Target, an anti-sigma factor from Nocardia (possibly one domain of it): MSERVSESVTETTTVAVTVPATPEQLTMLRALAETVLLIADFGLDEVTDIRLALDEIATVLLQDAVPESTISCAFTYREGVLKAVIQAVGRSETEVGAGSFGWHIVQTLTDSVTATRAPFDAAVDGYPTVVEFVWARGELDEQ

Starting antibody Fv, with heavy (HC) and light (LC) chains each numbered sequentially: VH: QITLKESGPTLVKPTQTLTLTCTFSGFSLDTVGMRLSWIRQPPGKALEWLASILYNDMKAYNPSLKSRLTVTKDTSKNQVVLTMTNMDPVDTATYYCARIDEYTIDYWGQGTLVTVSS VL: DIQMTQSPSSLSTSVGDRVTITCRASQDLFVFLAWYQQKPGKAPKLLIYDAKFLESGVASRFSGSGSGTDFTFTISSLQPEDVATYFCQQDLTVLPTFGQGTKLEIK

This is the structural model for those sequences.
């Protein structure tokens, strides 16, 4: 048990970016996602749909973001599956995406999406929020 | 060497607040993909996730328990603290601190049994 | 919430026997399932991650297979020290969920 880690398994890498929670900064989130997906050899239609899911999640989170807070996104790709974790601080305690058409789009596009909202945290003046989605790479390349 | 150790009271009365501390060493919670989690196991029952601190100090809580849980980090002591309010006999369990590395729980503390009774 | 169902709930067999335990998930996990060994009064120990990969330092008699919703854990030749409870855990999402466990005993 002394040395472990990923020495004897398929390498996995989590890459992340944190930016101010403003619409102008979403380009960095898209760029990271696109880079990860192209390196993992996702099809172009998948890249487009994953960016749409990310944009819808970010839009939902930004509509409720605490002023001067941040939004971050972390991507992990292993075993043919992309896992994405998006984190922000919300102003309200309501359910993420409640009544939002964009949230329905995310649920339709992704293989799985979940959201959790923590109780009010005075240190960040809001409700810490975590959204995670999963996307399995298509098998079309097997042809 | 990676270690995690839980400490705190082993007996709590109903309605009291439980405070448990996880002291860890050999890794950093600032590493992307690294998480520290509190997980409990009632006697003879399945494990239940309670709360996590993620790499950027963001917190996630089990939705059914989130109104009773607070998790915080003290970086100066390499400690993560769980607070659980309004304890009830059904909360009697062994409480574990665990490390998650990119979704895999690879190290667990020894656990501490907390009994809630009058 | 992703539900995990193990079978059997308990198993009694002899040293040297092959042991098979199954885990079924309520949704497609792809390969993201882990297996743990827990001895009485001890913390769980990771044996298998991502369905089939052996954690460093774990004996080669342990193995795992499966994908999607059906997964299998195998001990090729049971040893006395393998008496424990074994459980699965989905590691697909940040919100881990666990099987109820399979108690393994020696006759």
């Amino acid at each position: 048990m002394s040395e472990r880690v990923s020495e004897s398994v398929t390498e996995t890498t989590t890459v992340a970016v944190t930016v101010p929670a403003t619409p102008e900064q979403l380009t960095m989130l898209r760029a990271l996602a696109e880079t990860v997906l192209l390196i993992a050899d996702f099809g172009l239609d998948e890249v487009t749909d994953i960016r749409l899911a990310l944009d819808e999640i970010a839009t939902v989170l930004l509509q409720d973001a605490v002023p001067e807070s941040t939004i971050s996104c972390a991507f992990t790709y292993r075993e043919g599956v992309l896992k994405a974790v998006i984190q922000a601080v919300g102003r309200s305690e309501t359910e993420v995406g409640a009544g939002s058409f964009g949230w329905h789009i995310v649920q339709t596009l992704t293989d799985s999406v979940t959201a959790t909202r923590a109780p009010f945290d005075a240190a960040v003046d809001g409700y810490p929020t975590v959204v995670e989605f999963v996307w399995a790479r298509g098998e079309l390349d097997e042809q | 060497q990676i270690t995690l150790k839980e400490s705190g009271p082993t007996l709590v009365k109903p309605t009291q607040t439980l405070t448990l501390t996880c002291t860890f060493s050999g890794f950093s919670l600032d590493t992307v993909g690294m998480r520290l989690s509190w997980i409990r196991q009632p006697p003879g029952k399945a494990l239940e996730w309670l709360a996590s601190i993620l790499y950027n100090d963001m917190k996630a809580y089990n939705p059914s328990l989130k109104s009773r849980l607070t998790v915080t980090k003290d970086t100066s002591k390499n400690q993560v603290v769980l607070t659980m309010t309004n304890m009830d006999p059904v909360d009697t369990a062994t409480y574990y601190c665990a490390r998650i590395d990119e979704y895999t729980i690879d190290y667990w503390g020894q656990g501490t049994l907390v009994t809630v009774s009058s | 919430d992703i539900q995990m169902t193990q079978s059997p709930s308990s198993l009694s067999t002899s040293v040297g026997d092959r042991v098979t335990i199954t885990c079924r998930a309520s949704q497609d996990l792809f390969v993201f399932l882990a297996w743990y060994q827990q001895k009485p009064g001890k913390a769980p120990k990771l044996l298998i991650y991502d369905a089939k990969f052996l954690e460093s330092g774990v004996a080669s008699r342990f193995s795992g297979s499966g994908s999607g919703t059906d997964f299998t854990f195998t001990i090729s030749s049971l040893q006395p020290e393998d008496v424990a409870t074994y459980f699965c855990q989905q590691d697909l999402t940040v919100l881990p969920t666990f099987g109820q466990g399979t108690k393994l005993e020696i006759k």

All structures and binding effects here come from computation, not measurement.

Does HC M58F + HC E102Q weaken or strengthen binding to the target?

Prediction: Weakens, by a lot, so the starting design remains the parent sequence. In CDR-H2, M58 rests against target Q87, A88 and P128, whereas F58 misses P128. In CDR-H3, E102 hydrogen-bonds to target T12, T14 and, through its own backbone, R78; Q102 keeps only a bond to T14. HC V32, Y103 and T104 also lose contacts. Either change, or both, could be responsible.

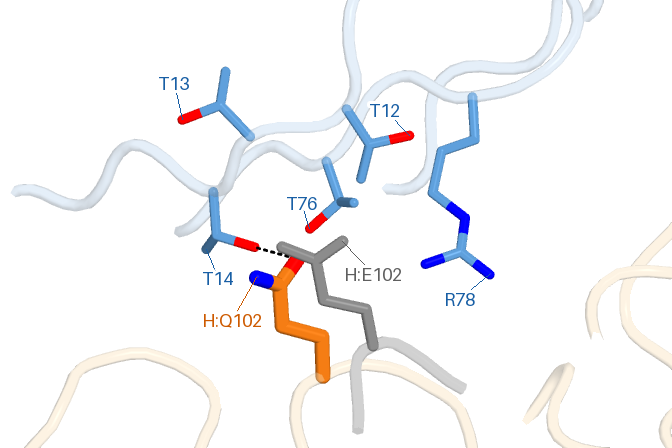
HC E102Q near target T12, T14, T76 and R78, with the old side chain gray, the new one orange and target residues blue. The close-ups each come from a single predicted structure, whose polar contacts are dashed; the text follows the consensus of the predictions, so the two can differ.

Does the LC V31Y variant weaken or strengthen the binder's association with the target?

Prediction: Weakens it, and the parent sequence stays. V31, in CDR-L1, lies against target E79. Tyrosine also reaches target V81 and hydrogen-bonds to the backbone of R78. However, HC E102 loses its bond to the target T14 backbone, HC T104 its bond to target R78, and LC F32 its contact with target E79. Fitting the larger ring into this parent may cost more than it returns.

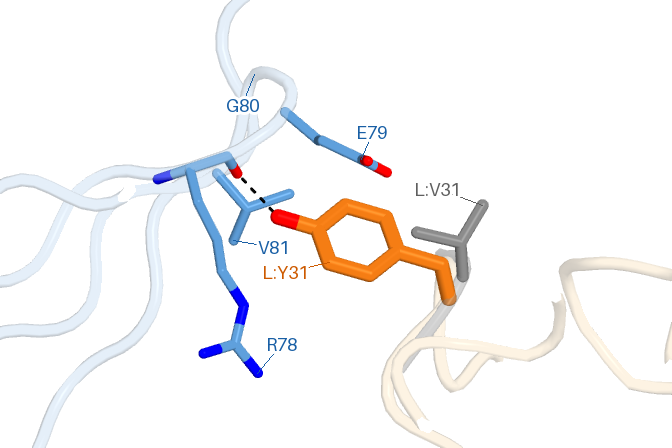
LC V31Y beside target R78, E79, G80 and V81.

Would dropping LC D50S from the panel mean missing a better binder?

Prediction: No, drop it; binding declines sharply. D50, in CDR-L2, forms a salt bridge with target R78, although it also sits near the like-charged E79. With serine, the binder cannot be placed reliably on the target. A small, neutral side chain plausibly offers the arginine too little.

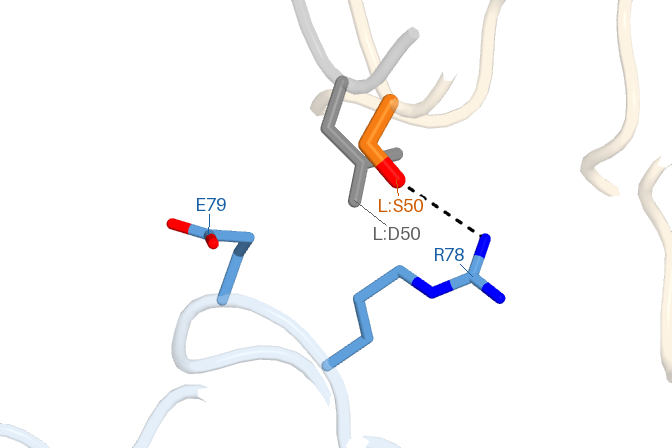
LC D50S with target R78 and E79.

Is LC E55Q affinity-enhancing, affinity-reducing or affinity-neutral?

Prediction: Affinity-neutral, and it is not carried forward. Neither glutamate nor glutamine makes a lasting target contact from this CDR-L2 position, which probably explains why removing the charge matters little.

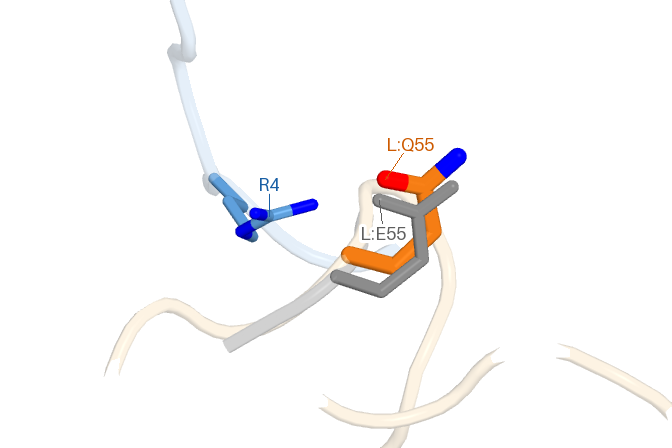
LC E55Q shown with target R4.

Does LC L92D weaken or strengthen binding to the target?

Prediction: Weakens greatly, so leucine stays. In CDR-L3, L92 touches target V134 while its backbone hydrogen-bonds to target K83. The variant has no dependable modelled position, so its contacts are unknown. A likely difficulty is that aspartate puts a charge where leucine meets a nonpolar valine.

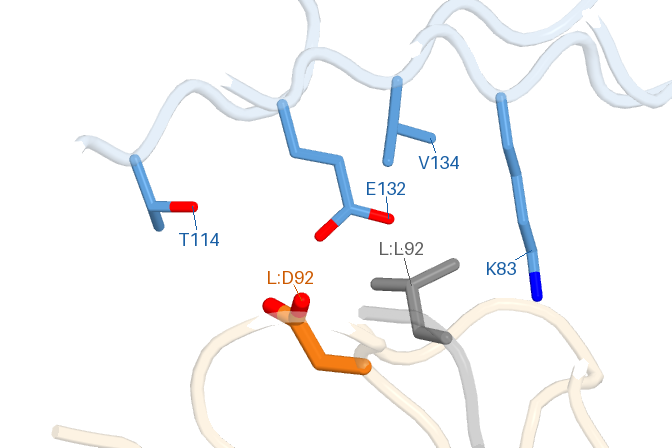
LC L92D, overlaid on the parent's bound position, with target K83, T114, E132 and V134.

Does the LC E55D variant weaken or strengthen association with the target?

Prediction: Does neither, and the parent sequence is unchanged. Aspartate keeps the charge on a shorter side chain and, like glutamate, has no persistent partner on the target. This fits the result for glutamine.

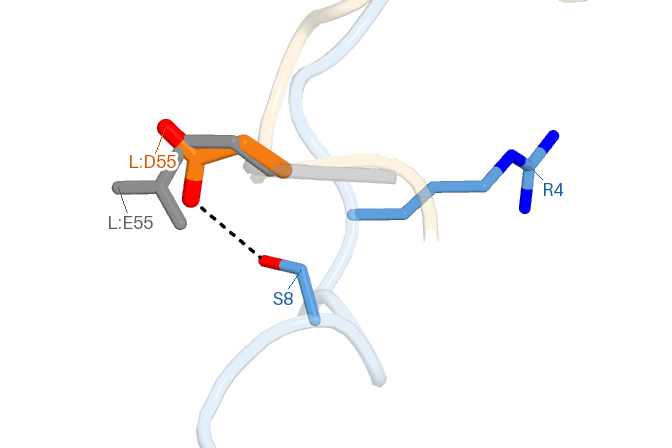
LC E55D shown with target R4 and S8.

Would leaving HC G33L + LC F53Y off the panel mean missing a better binder?

Prediction: Yes, keep it; it binds better and becomes the parent sequence. In CDR-H1, G33 only grazes target T14, whereas leucine settles against A74 and V85, nonpolar residues on the target's strands. In CDR-L2, Y53 preserves phenylalanine's contact with target E79 and adds a hydrogen bond to it, as a tyrosine hydroxyl can.

The binder also shifts. HC Y55 gains packing and a backbone hydrogen bond with target Q87, and HC N56 bonds to target T18. HC V32 leaves target T14, and HC E102 loses its bonds to target R78 and the T14 backbone. Both changes look chemically suitable, but neither can be credited alone.

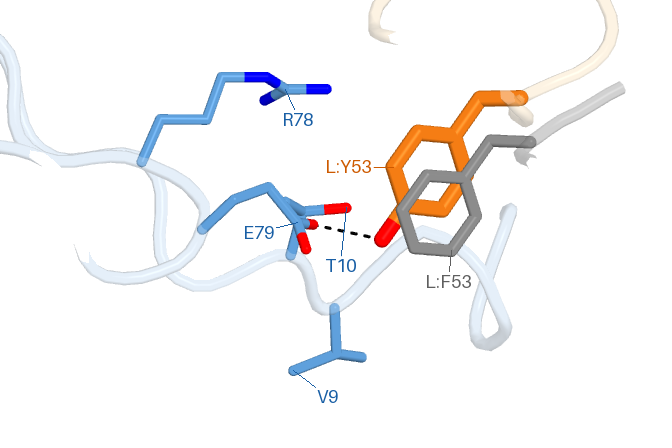
LC F53Y with target V9, T10, R78 and E79.

Is LC T93K best categorised as affinity-enhancing, affinity-reducing or affinity-neutral?

Prediction: Affinity-neutral, so threonine stays. T93, in CDR-L3, just brushes target T114 and E132. The longer lysine hydrogen-bonds to target S112 and lies along E132 and V134. Meanwhile HC N56 trades bonds to target T18 and S72 for one to T70, and HC Y55 stops packing against target Q87. The gains and losses may cancel.

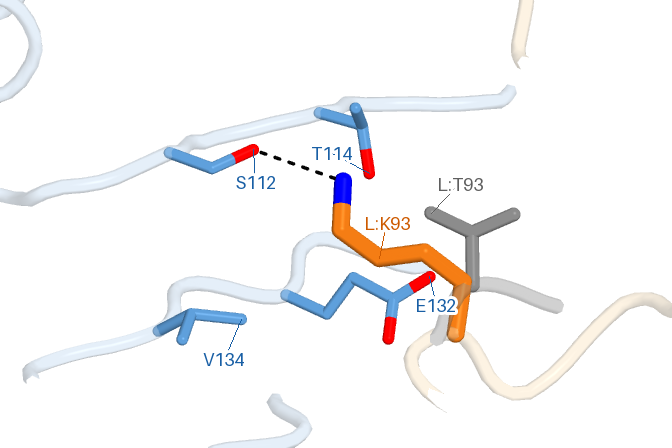
LC T93K among target S112, T114, E132 and V134.

Does LC F30I weaken or strengthen binding to the target?

Prediction: Weakens severely, and the change is discarded. In CDR-L1, F30 spans target V81, D111, V134 and A136, while isoleucine reaches only V81. HC M58 picks up target A88, but HC Y55 and N56 lose hydrogen bonds to target Q87 and T18. Hydrophobicity alone seems insufficient; this patch appears to need the ring's breadth.

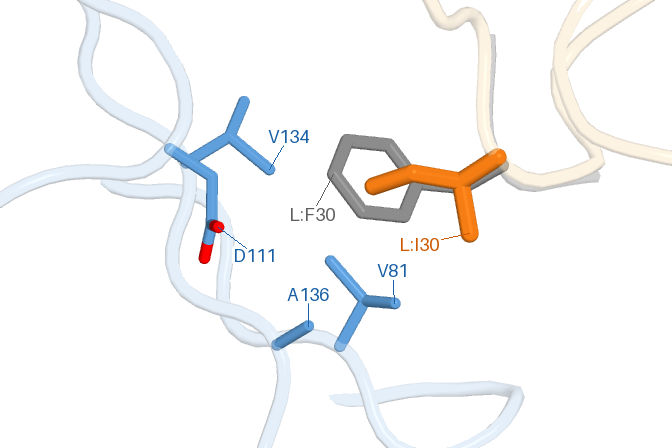
LC F30I facing target V81, D111, V134 and A136.

Does the LC D50Y variant weaken or strengthen the binder's association with the target?

Prediction: Does neither, and aspartate is retained. The salt bridge to target R78 gives way to tyrosine packing against the same arginine. Aromatic rings often pair well with arginine, so tyrosine may compensate where serine could not, although serine was tried in a different parent sequence.

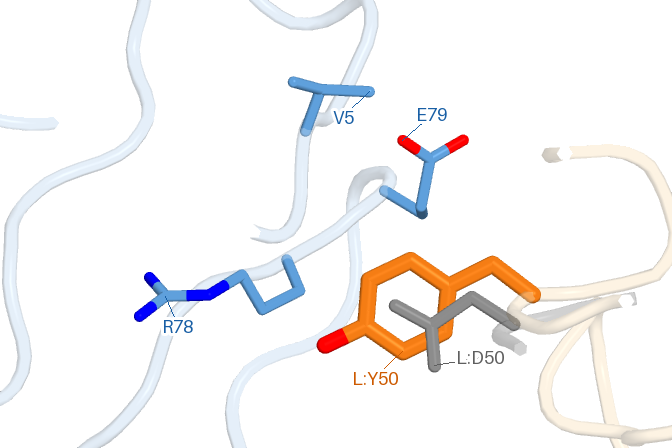
LC D50Y with target V5, R78 and E79.

Would dropping HC E102S + LC Y49W mean missing a better binder?

Prediction: No, it binds about the same, and neither change is kept. HC S102 gives up glutamate's hydrogen bond to target T14. In the LC framework, Y49 has no stable target contact, and tryptophan merely skims target R78. LC D50 also comes near the like-charged target E79. HC E102 seems dispensable in this parent, though the paired change could mask a loss.

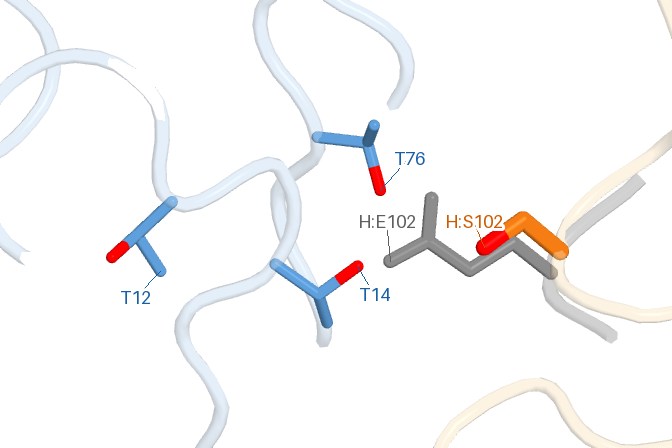
HC E102S near target T12, T14 and T76.

Is LC L95H affinity-enhancing, affinity-reducing or affinity-neutral?

Prediction: Affinity-neutral, leaving the parent sequence as it is. L95, in CDR-L3, rests on target T116, whereas histidine makes no lasting contact. HC Y55 gains a hydrogen bond to target Q87. The leucine contact may be minor, or the new bond may offset its loss.

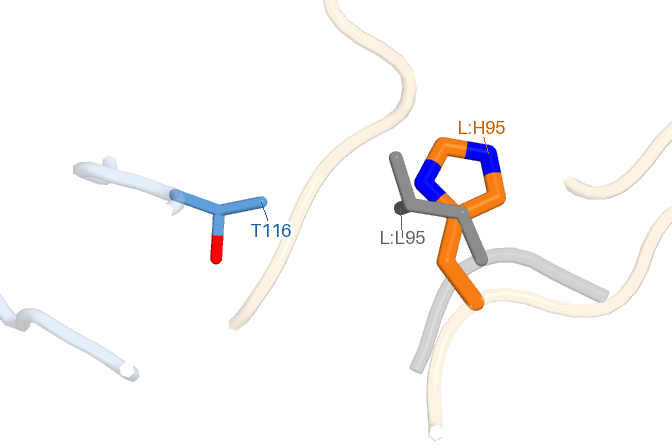
LC L95H with target T116.

Does HC D101S weaken or strengthen binding to the target?

Prediction: Neither; it holds steady, and aspartate stays. Although this position lies in CDR-H3, neither residue engages the target consistently, so its charge appears to contribute little.

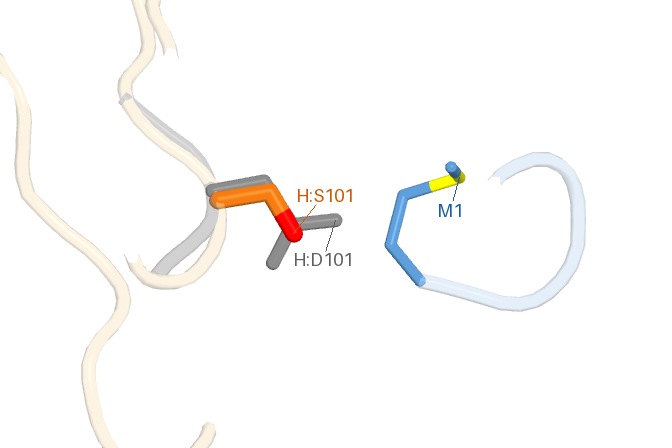
HC D101S shown with target M1.

In the parent sequence carrying HC G33L + LC F53Y, does LC V31Y weaken or strengthen association with the target?

Prediction: Strengthens it, and the change is carried forward. Where valine touches only target E79, tyrosine lies against R78, E79 and V81 and hydrogen-bonds to the R78 backbone. LC K52 gains a salt bridge with target E79, and HC Y103 a hydrogen bond to target T76. Backbone bonds from HC Y55 to target Q87 and from LC D91 to target K83 disappear, as does LC L92's contact with target V134. The same change is predicted to hurt the starting design, so the intervening pair, perhaps by shifting the binder, seems to let the ring fit.

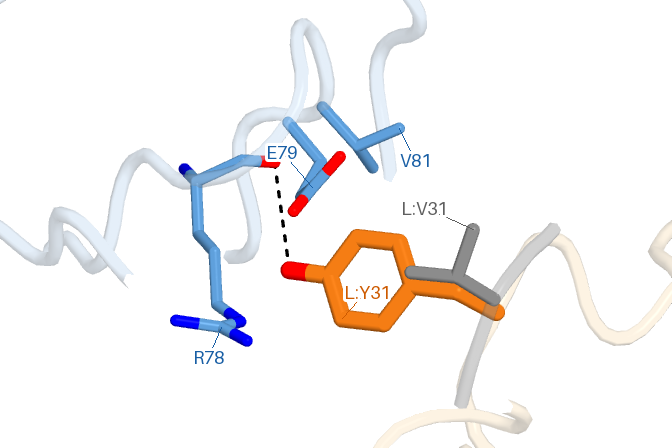
LC V31Y beside target R78, E79 and V81.

The best design overall, predicted to bind far better than the start, carries HC G33L + LC V31Y + LC F53Y: VH: QITLKESGPTLVKPTQTLTLTCTFSGFSLDTVLMRLSWIRQPPGKALEWLASILYNDMKAYNPSLKSRLTVTKDTSKNQVVLTMTNMDPVDTATYYCARIDEYTIDYWGQGTLVTVSS VL: DIQMTQSPSSLSTSVGDRVTITCRASQDLFYFLAWYQQKPGKAPKLLIYDAKYLESGVASRFSGSGSGTDFTFTISSLQPEDVATYFCQQDLTVLPTFGQGTKLEIK

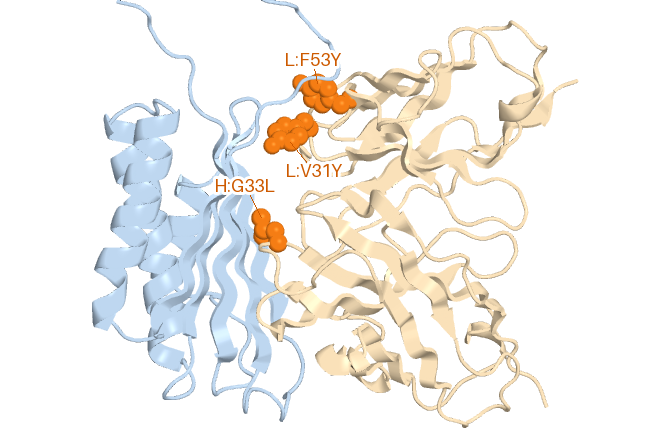
The whole final complex, with the target pale blue, the binder pale orange and side chains that differ from the start as orange spheres.

What does this target want from a binder?

The predictions favor a light chain that surrounds target R78, E79 and V81. That means a broad aromatic ring at LC 30, aspartate or tyrosine at LC 50 to engage target R78, and tyrosine at LC 53 together with leucine at HC 33, which covers target A74 and V85. Tyrosine at LC 31 is favored only with that pair present. Leucine is preferred over aspartate at LC 92. HC M58, HC Y103, LC F32 and the salt bridge from HC K59 to target D121 also support the modelled interface, though none is varied alone.

The predictions disfavor isoleucine at LC 30, serine at LC 50, aspartate at LC 92 and the combination HC M58F + HC E102Q. They show little to gain from the changes tried at LC 55, 93 and 95 or HC 101, and suggest weighing any new contact against what it disturbs elsewhere.